The surface this nanobody covers on its target, a bacterial RelE/ParE family toxin from a type II toxin-antitoxin system, spans helices, neighbouring strands and the N-terminal loop, mixing hydrophobic side chains with charged ones.

Target sequence: MPKADPNQRPTAAKHKARRRSYRIELKPSAERDLAGLERRDLLRVARKIDGLADDPRPAGAEKLSGEDDLWRIRAGDFRIIYTIRDDVLLVLVVRVGHRREVYRKR

Starting nanobody: QVQLQESGGGLVQPGGSLRLSCAASGFRVEFRDMYWVRQAPEKGLEWVSTIKPFLGDQYYKDSVKGRFTVSRDNAKNTLYLQMNSLKPEDAAQYYCATERYVGGRWYDYRGQGTQVTVSS

Predicted starting complex, target first:
């Protein structure tokens, strides 16, 4: 069932559309990370993730060195690790975790 | 394995109400865009409503706005569409749907649908 991204249809605001909405996808690892968060932390992280759809490189986002073009952004004491695929308008969230354990947390 | 199963359709009089359900497995409805789409005879698929992941912002096709409400129960992993003030033009097979990015491609998932019929 191919369809246009419904996220781009409901525009009640009359802003000049300067941005392209990205679709957000979570790797299974990120889904598990999110499922393990307390509700308060989940909401904080969710706000940051949702914002990436409108701006995948917001202020405070940091491109990580190394291969794979990983990015990191903060949500309180948590870090969100993601990649950006501009060619298909995709943000792929790889991991979410406490700032000291983001690469090891399951 | 991603699976979606719609239910709750039926025959209703104009002005009546129905509540559709969509039981999901293999993923969490809370973490993805979820859609309701519909298809009437000899028409293509028509977007009806979206609920966004996490905070759950809701979006509606103009012709159903104010009459339909999309929601979800994260504990039951179930999506709902409350349809009020039904009109003959709402009669259709209704599907819940989502998309997943797997192996470099987007895949569409939907169930077999549930039929909504509005008596003339």
């Amino acid at each position: 069932m191919p369809k246009a991204d419904p996220n781009q249809r409901p525009t009640a605001a009359k802003h000049k559309a300067r941005r392209r909405s990205y679709r957000i996808e979570l790797k299974p690892s990120a889904e598990r990370d999110l499922a393990g968060l307390e509700r308060r932390d989940l909401l904080r992280v969710a706000r940051k993730i949702d914002g990436l759809a409108d701006d995948p490189r917001p202020a405070g986002a940091e491109k990580l060195s190394g291969e794979d073009d990983l990015w990191r952004i903060r949500a309180g004491d948590f870090r969100i690790i993601y990649t950006i695929r501009d060619d298909v308008l995709l943000v792929l969230v790889v991991r979410v975790g406490h700032r000291r354990e983001v690469y090891r947390k399951r | 394995q991603v699976q979606l199963q719609e239910s709750g359709g039926g025959l209703v009089q104009p002005g009546g109400s129905l509540r559709l359900s969509c039981a999901a497995s293999g993923f969490r409805v809370e973490f993805r865009d979820m859609y309701w789409v519909r298809q009437a005879p000899e028409k293509g698929l028509e977007w009806v409503s979206t609920i966004k992941p996490f905070l759950g912002d809701q979006y509606y096709k103009d012709s159903v706005k104010g009459r339909f409400t999309v929601s979800r129960d994260n504990a039951k992993n179930t999506l709902y569409l409350q349809m009020n003030s039904l009109k003959p033009e709402d009669a259709a097979q209704y599907y819940c749907a989502t998309e997943r990015y797997v192996g470099g491609r987007w895949y569409d998932y939907r169930g077999q649908g549930t039929q909504v019929t509005v008596s003339s």

Nothing here is measured: every structure and outcome is computed. Numbering is sequential along each chain and follows no antibody scheme. Each trial makes substitutions in the template, the best binder so far.

Q: Binder Asp33 and Tyr35, in CDR1, have no steady target partners. Is D33I/Y35L a gain, a loss or neutral for predicted binding?

A: Neutral, so the template stays. The pose shifts and binder Lys52 pairs with target Asp50, but Ile33 only grazes target Arg18 and Leu35 finds no partner. The new hydrophobic surface seems to go largely unused.

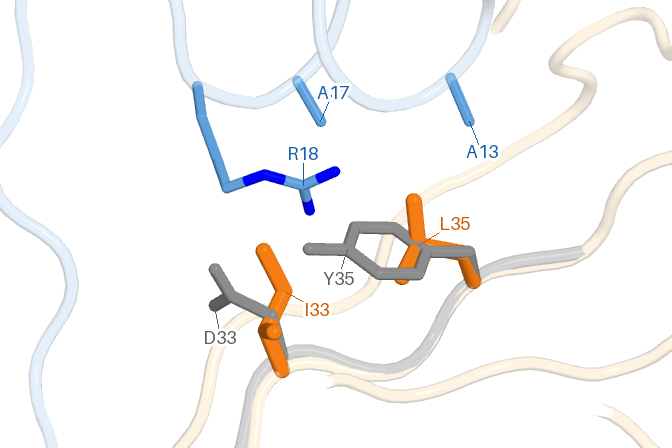
D33I/Y35L near target Ala13, Ala17 and Arg18, with old side chains gray, new ones orange and target residues blue. These views use one predicted model apiece and draw its polar contacts as dashes; the text follows the consensus of the predictions, so the two can differ.

Q: Binder Asp57, in CDR2, sits near another negative charge, target Asp50. Would swapping the template for D57N improve our hit?

A: No, it is predicted to be a lateral change. Asn57 removes the like-charge pairing but makes no lasting contact, suggesting that the repulsion costs little.

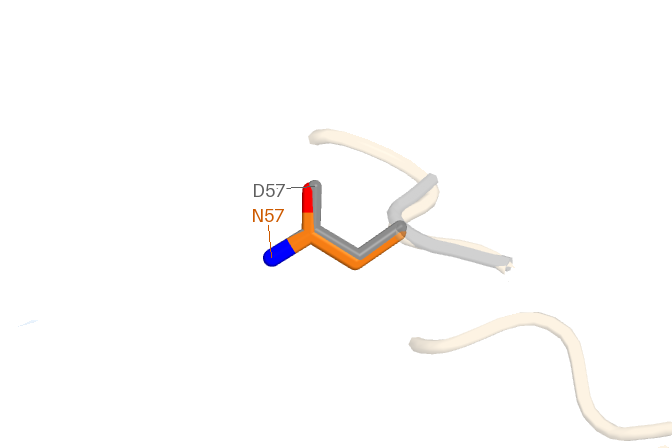
D57N, with no target residue close enough to draw.

Q: Binder Arg32, in CDR1, forms salt bridges with target Glu25 and Glu31. Which direction does predicted binding move with R32N?

A: Sharply downward. No reliable pose emerges. A short, neutral asparagine cannot replace those bridges, which probably help anchor this template.

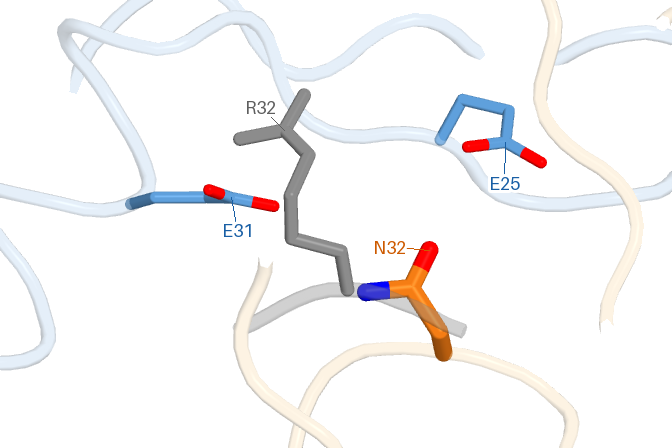
R32N with target Glu25 and Glu31.

Q: Binder Leu55, in CDR2, just brushes target Leu43 and Arg47. How should we label L55G: gain, loss or neutral?

A: A predicted loss, and the binder's placement becomes uncertain. Such light contacts hardly explain it; glycine may make the loop too flexible.

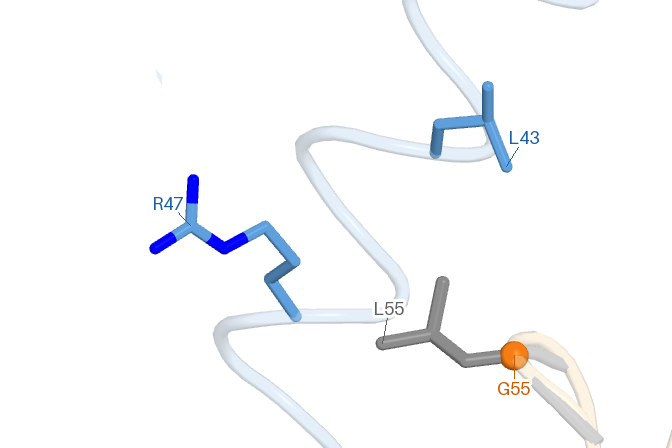
L55G overlaid on the earlier pose, beside target Leu43 and Arg47.

Q: Binder Tyr35 has no consistent contact with the target. Would Y35F make a better template?

A: No, the predicted move is sideways. Phe35 meets target Pro10, while binder Phe54 and Leu55 settle against target Leu26 and Arg47, respectively. The contacts do not explain why this added packing brings no benefit.

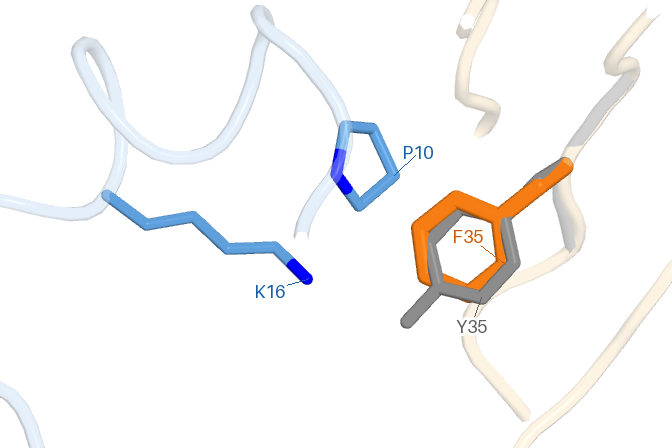
Y35F with target Pro10 and Lys16.

Q: Binder Phe31, in CDR1, nestles among target Leu26, Glu31, Leu34 and Ala35. Which way does modelled binding go with F31A?

A: Downward, with no dependable pose. Alanine's methyl group is presumably too small to cover this patch between strand and helix.

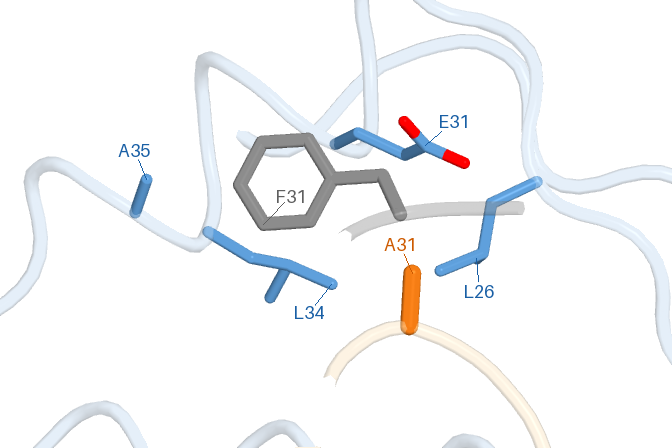
F31A with target Leu26, Glu31, Leu34 and Ala35.

Q: Binder Asp108, in CDR3, has no regular partner on the target. Is D108T a gain, a loss or neutral?

A: A predicted gain, and it becomes the template. Thr108 skims target Asn7, Arg9 and Thr11, while binder Tyr101 loses its hydrogen bond to target Arg85. These contacts offer no clear explanation, though shedding a charge may ease the approach to the target's N-terminal loop.

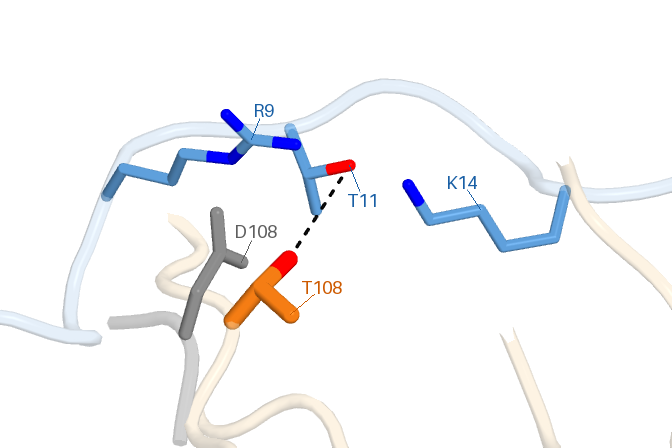
D108T with target Arg9, Thr11 and Lys14.

Q: Binder Phe31 now reaches target Leu42 as well, Leu55 still brushes target Leu43 and Arg47, and CDR3's Tyr107 lacks a steady partner. Would adopting F31K/L55F/Y107T improve our hit?

A: No, a large setback is predicted, and the pose is unresolved. Putting lysine's charge on a mostly hydrophobic patch is a plausible cause, but this trial cannot separate the three substitutions.

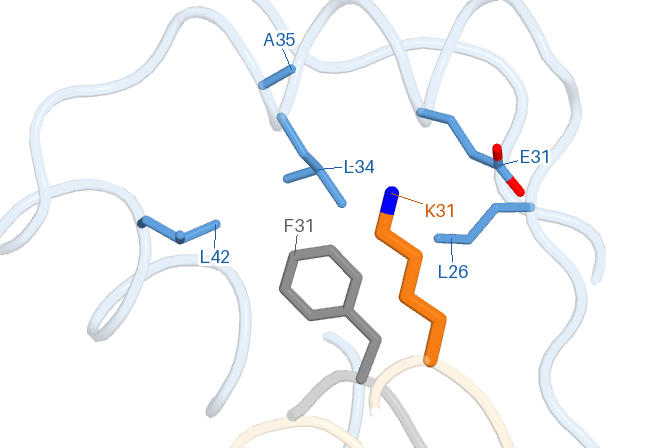
F31K with target Leu26, Glu31, Leu34, Ala35 and Leu42.

Q: Binder Glu99, in CDR3, forms a salt bridge with target Arg23. Where does computed binding move with E99D?

A: Nowhere; it stays about flat. The shorter Asp99 keeps the bridge and lies against that arginine, the pose apparently adjusting to either length.

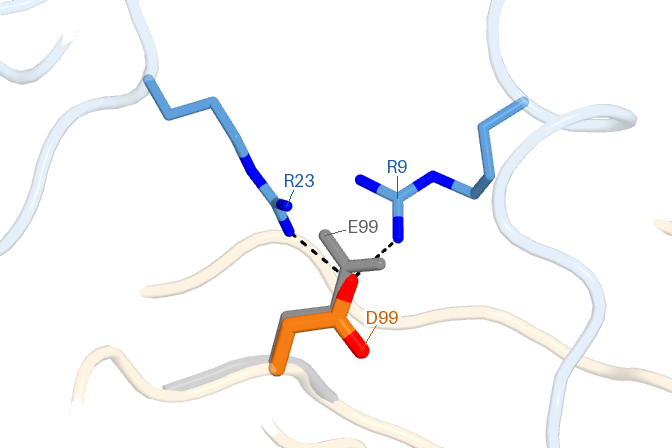
E99D with target Arg9 and Arg23.

Q: Binder Tyr59, in CDR2, rests on target His15 and Ala17, and Trp106, in CDR3, on target Arg23 and Leu90. Which label fits Y59V/W106Y: gain, loss or neutral?

A: Loss, by prediction. Val59 holds no steady contact, and Tyr106 keeps target Arg23 but loses Leu90. Both replacements are smaller, so reduced packing at either site could be responsible.

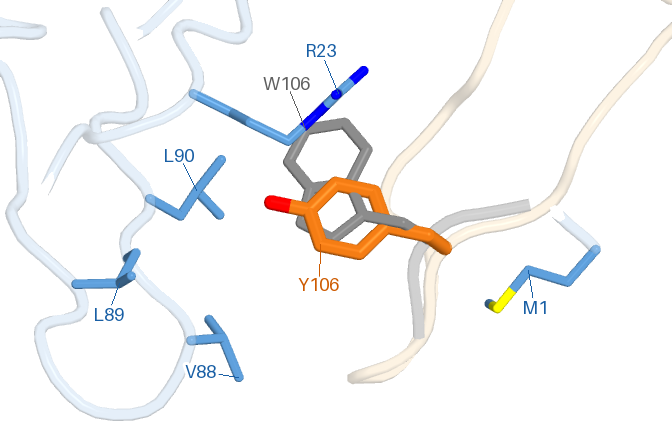
W106Y with target Arg23, Val88 and Leu90.

Q: In the binder's CDR2, Thr50 grazes target His15 and Pro53 has no stable contact. Would trading the template for T50H/P53L help?

A: Yes, an improvement is predicted, and both substitutions carry forward. Leu53 meets target Ile24, while His50 has no steady partner. In the shifted pose, binder Phe54 gains target Leu26, and binder Leu55 gains target Arg47 and Asp50. Replacing the rigid proline may seat the loop better, though neither substitution is tested alone.

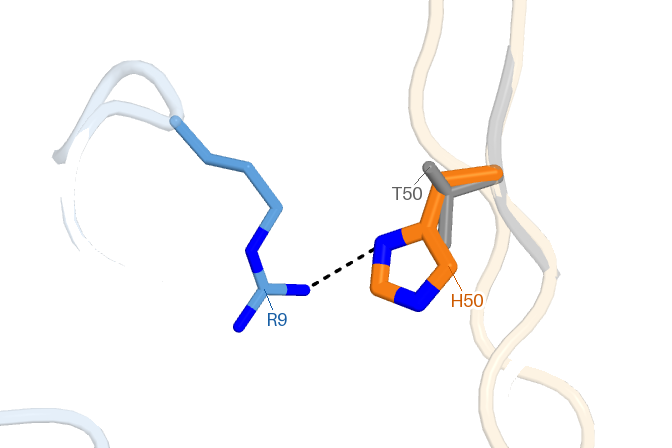
T50H with target Arg9.

Q: Binder Phe31 covers target Leu26, Glu31, Leu34 and Ala35 in this template. Which direction does predicted binding take with F31K alone?

A: Steeply downward. Lys31 retains only target Leu26 and forms no salt bridge with target Glu31. Together with the alanine result, this suggests the patch needs hydrophobic bulk.

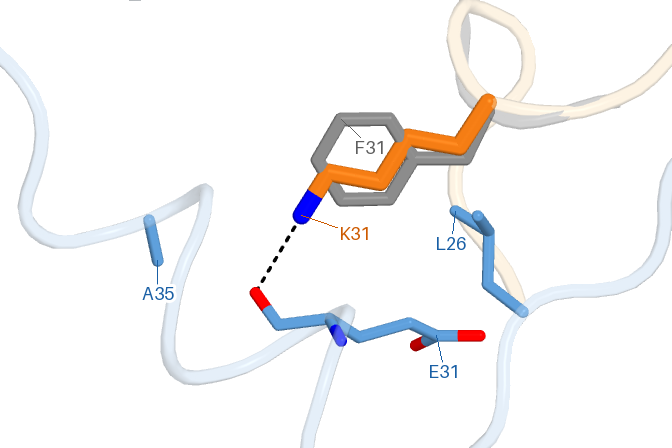
F31K with target Leu26, Glu31 and Ala35.

Q: Binder Lys52, in CDR2, makes no lasting target contact. Is K52R a gain, a loss or neutral?

A: A predicted gain, giving a new template. Arg52 forms a salt bridge with Asp50 on the target helix. Since the charge is unchanged, arginine's longer reach and broader hydrogen-bonding group probably make the difference.

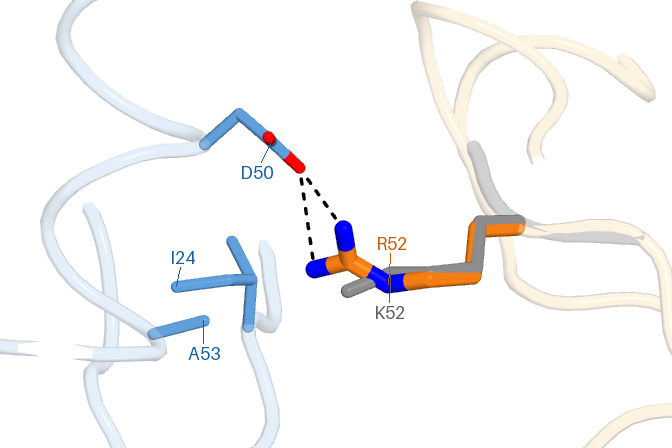
K52R with target Ile24, Asp50 and Ala53.

Q: Binder Glu30, in CDR1, has no steady partner; Phe54, in CDR2, contacts target Leu26, Leu34, Ala46 and Ile49; and Glu99 touches target Pro10 and pairs with target Arg23. Would switching to E30F/F54L/E99I improve our hit?

A: Yes, the prediction improves, and this becomes the template. Phe30 reaches target Leu42, Leu54 keeps target Ala46 and Ile49, and Ile99 lies against target Arg23. Binder Leu53 and Leu55 also add target Leu26 and Ala46, respectively. Better-distributed hydrophobic packing may outweigh the lost bridge, but the credit belongs to the set.

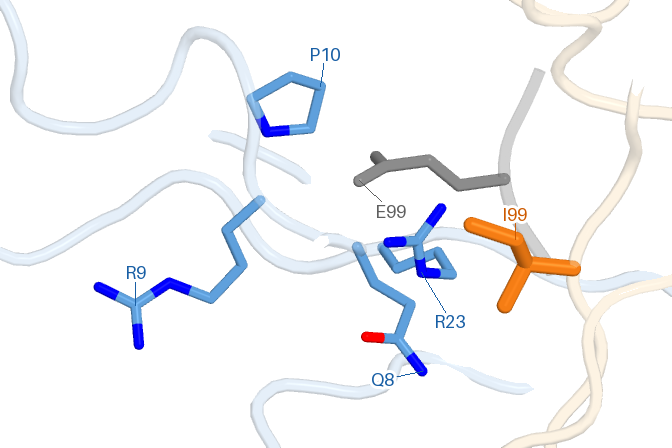
E99I with target Gln8, Arg9, Pro10 and Arg23.

Q: Binder Phe31 sits on target Leu26, Glu31 and Leu34, and binder Leu54 on target Ala46 and Ile49. Which way does modelled binding move with F31S/L54F?

A: Far downward. Ser31 hydrogen-bonds to target Glu31 and Phe54 regains target Leu26 and Leu34, but binder Tyr35, Leu53 and Leu55 each lose packing. Earlier templates tolerate Phe54, so removing the ring at 31 is the likelier cause.

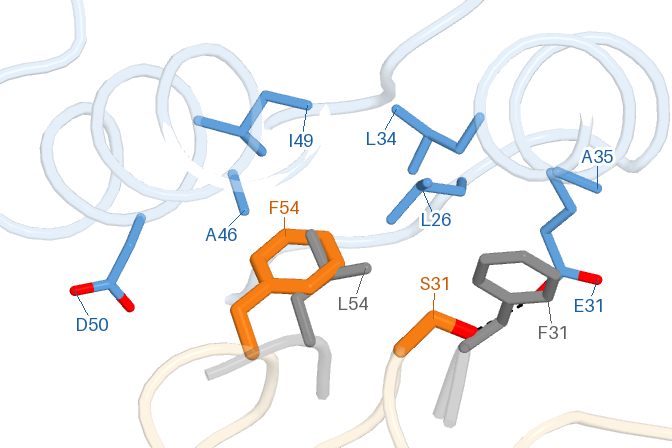
F31S/L54F with target Leu26, Glu31, Leu34, Ala46 and Ile49.

Q: Binder Tyr107 now leans on target Pro2. Do we call Y107K a gain, a loss or neutral?

A: Neutral in the prediction. Lys107 has no steady partner, and binder Arg32 replaces binder Arg100 in pairing with target Glu25. The proline contact appears dispensable, and the exchanged bridges may balance out.

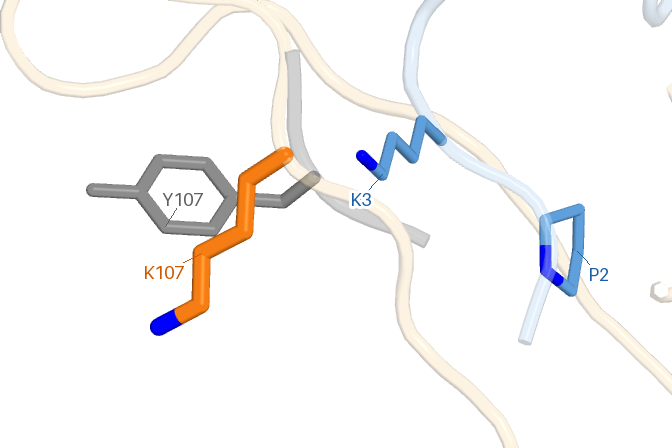
Y107K with target Pro2 and Lys3.

Q: Binder Ile99 lies against target Arg23. In which direction does I99Y take computed binding?

A: Downward. Tyr99 contacts target Pro10 as well as Arg23, and binder Tyr101 engages target Arg85. However, binder Arg100 loses its bridge to target Glu25 and its hydrogen bond to the backbone of target Leu26. The larger ring may unsettle its neighbour at a cost the new contacts cannot repay.

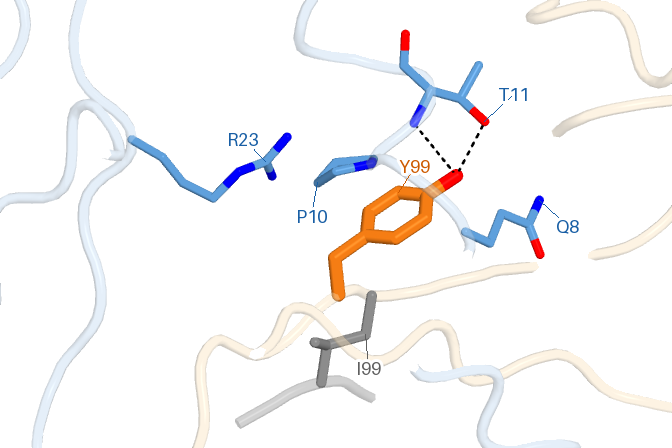
I99Y with target Gln8, Pro10, Thr11 and Arg23.

Q: Binder Asp33 now forms a salt bridge with target Arg23. Is D33K a gain, a loss or neutral?

A: A large predicted loss. Lys33 puts a positive charge beside that arginine, and binder Arg100 loses its hydrogen bond to target Leu26. Attraction probably turns to repulsion. The earlier tolerance of D33I/Y35L fits, since that template has no such bridge to lose.

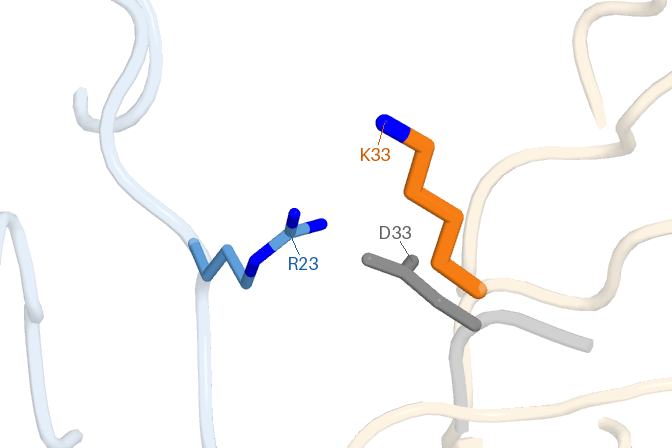
D33K with target Arg23.

Q: Binder Tyr107 still rests on target Pro2. Would replacing the template with Y107F improve our hit?

A: No, a lateral change is predicted. Phe107 makes no lasting contact, and binder Tyr35 leaves target Pro10. As with Y107K, these contacts seem to matter little.

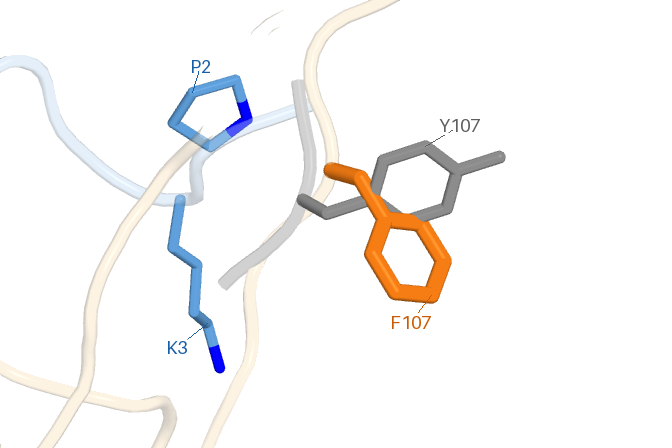
Y107F with target Pro2 and Lys3.

The best design overall carries E30F/T50H/K52R/P53L/F54L/E99I/D108T. It is predicted to bind far better than the starting nanobody, with a confidently modelled interface.

Final sequence: QVQLQESGGGLVQPGGSLRLSCAASGFRVFFRDMYWVRQAPEKGLEWVSHIRLLLGDQYYKDSVKGRFTVSRDNAKNTLYLQMNSLKPEDAAQYYCATIRYVGGRWYTYRGQGTQVTVSS

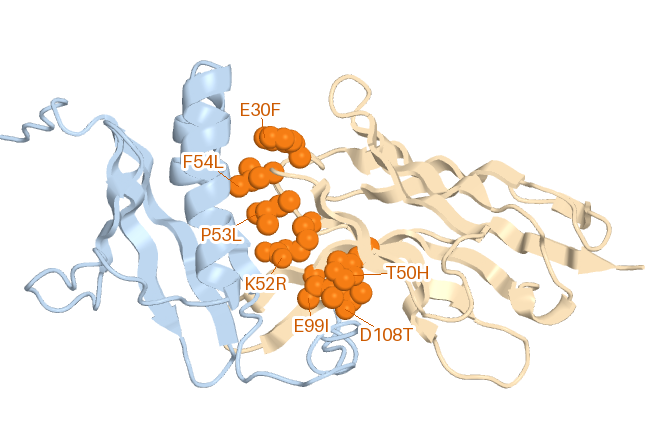
The final complex, with the target pale blue, the binder pale orange and side chains that differ from the start as orange spheres.

The predictions favor a hydrophobic centre bordered by matched charges. Binder position 31 wants a large nonpolar side chain over target Leu26 and Leu34, and phenylalanine outperforms every alternative tried. Binder Phe30 and the leucines at 53, 54 and 55 extend that packing over target Ile24 and the helix from Leu42 to Asp50. Binder Ile99, Tyr101 and Trp106 together cover target Arg23, Val88 and Leu90, although several of these residues are never tested alone.

Around that centre, the models favor aspartate at binder position 33 facing target Arg23, arginine at 52 facing target Asp50, and an arginine facing target Glu25, supplied at first by binder position 32 and finally by 100. Threonine suits binder position 108 better than aspartate, while 57 and 107 tolerate the single substitutions tried. The predictions argue against small or charged side chains at binder position 31, positive charge at 33, glycine at 55, tyrosine at 99, and shrinking 59 and 106 together.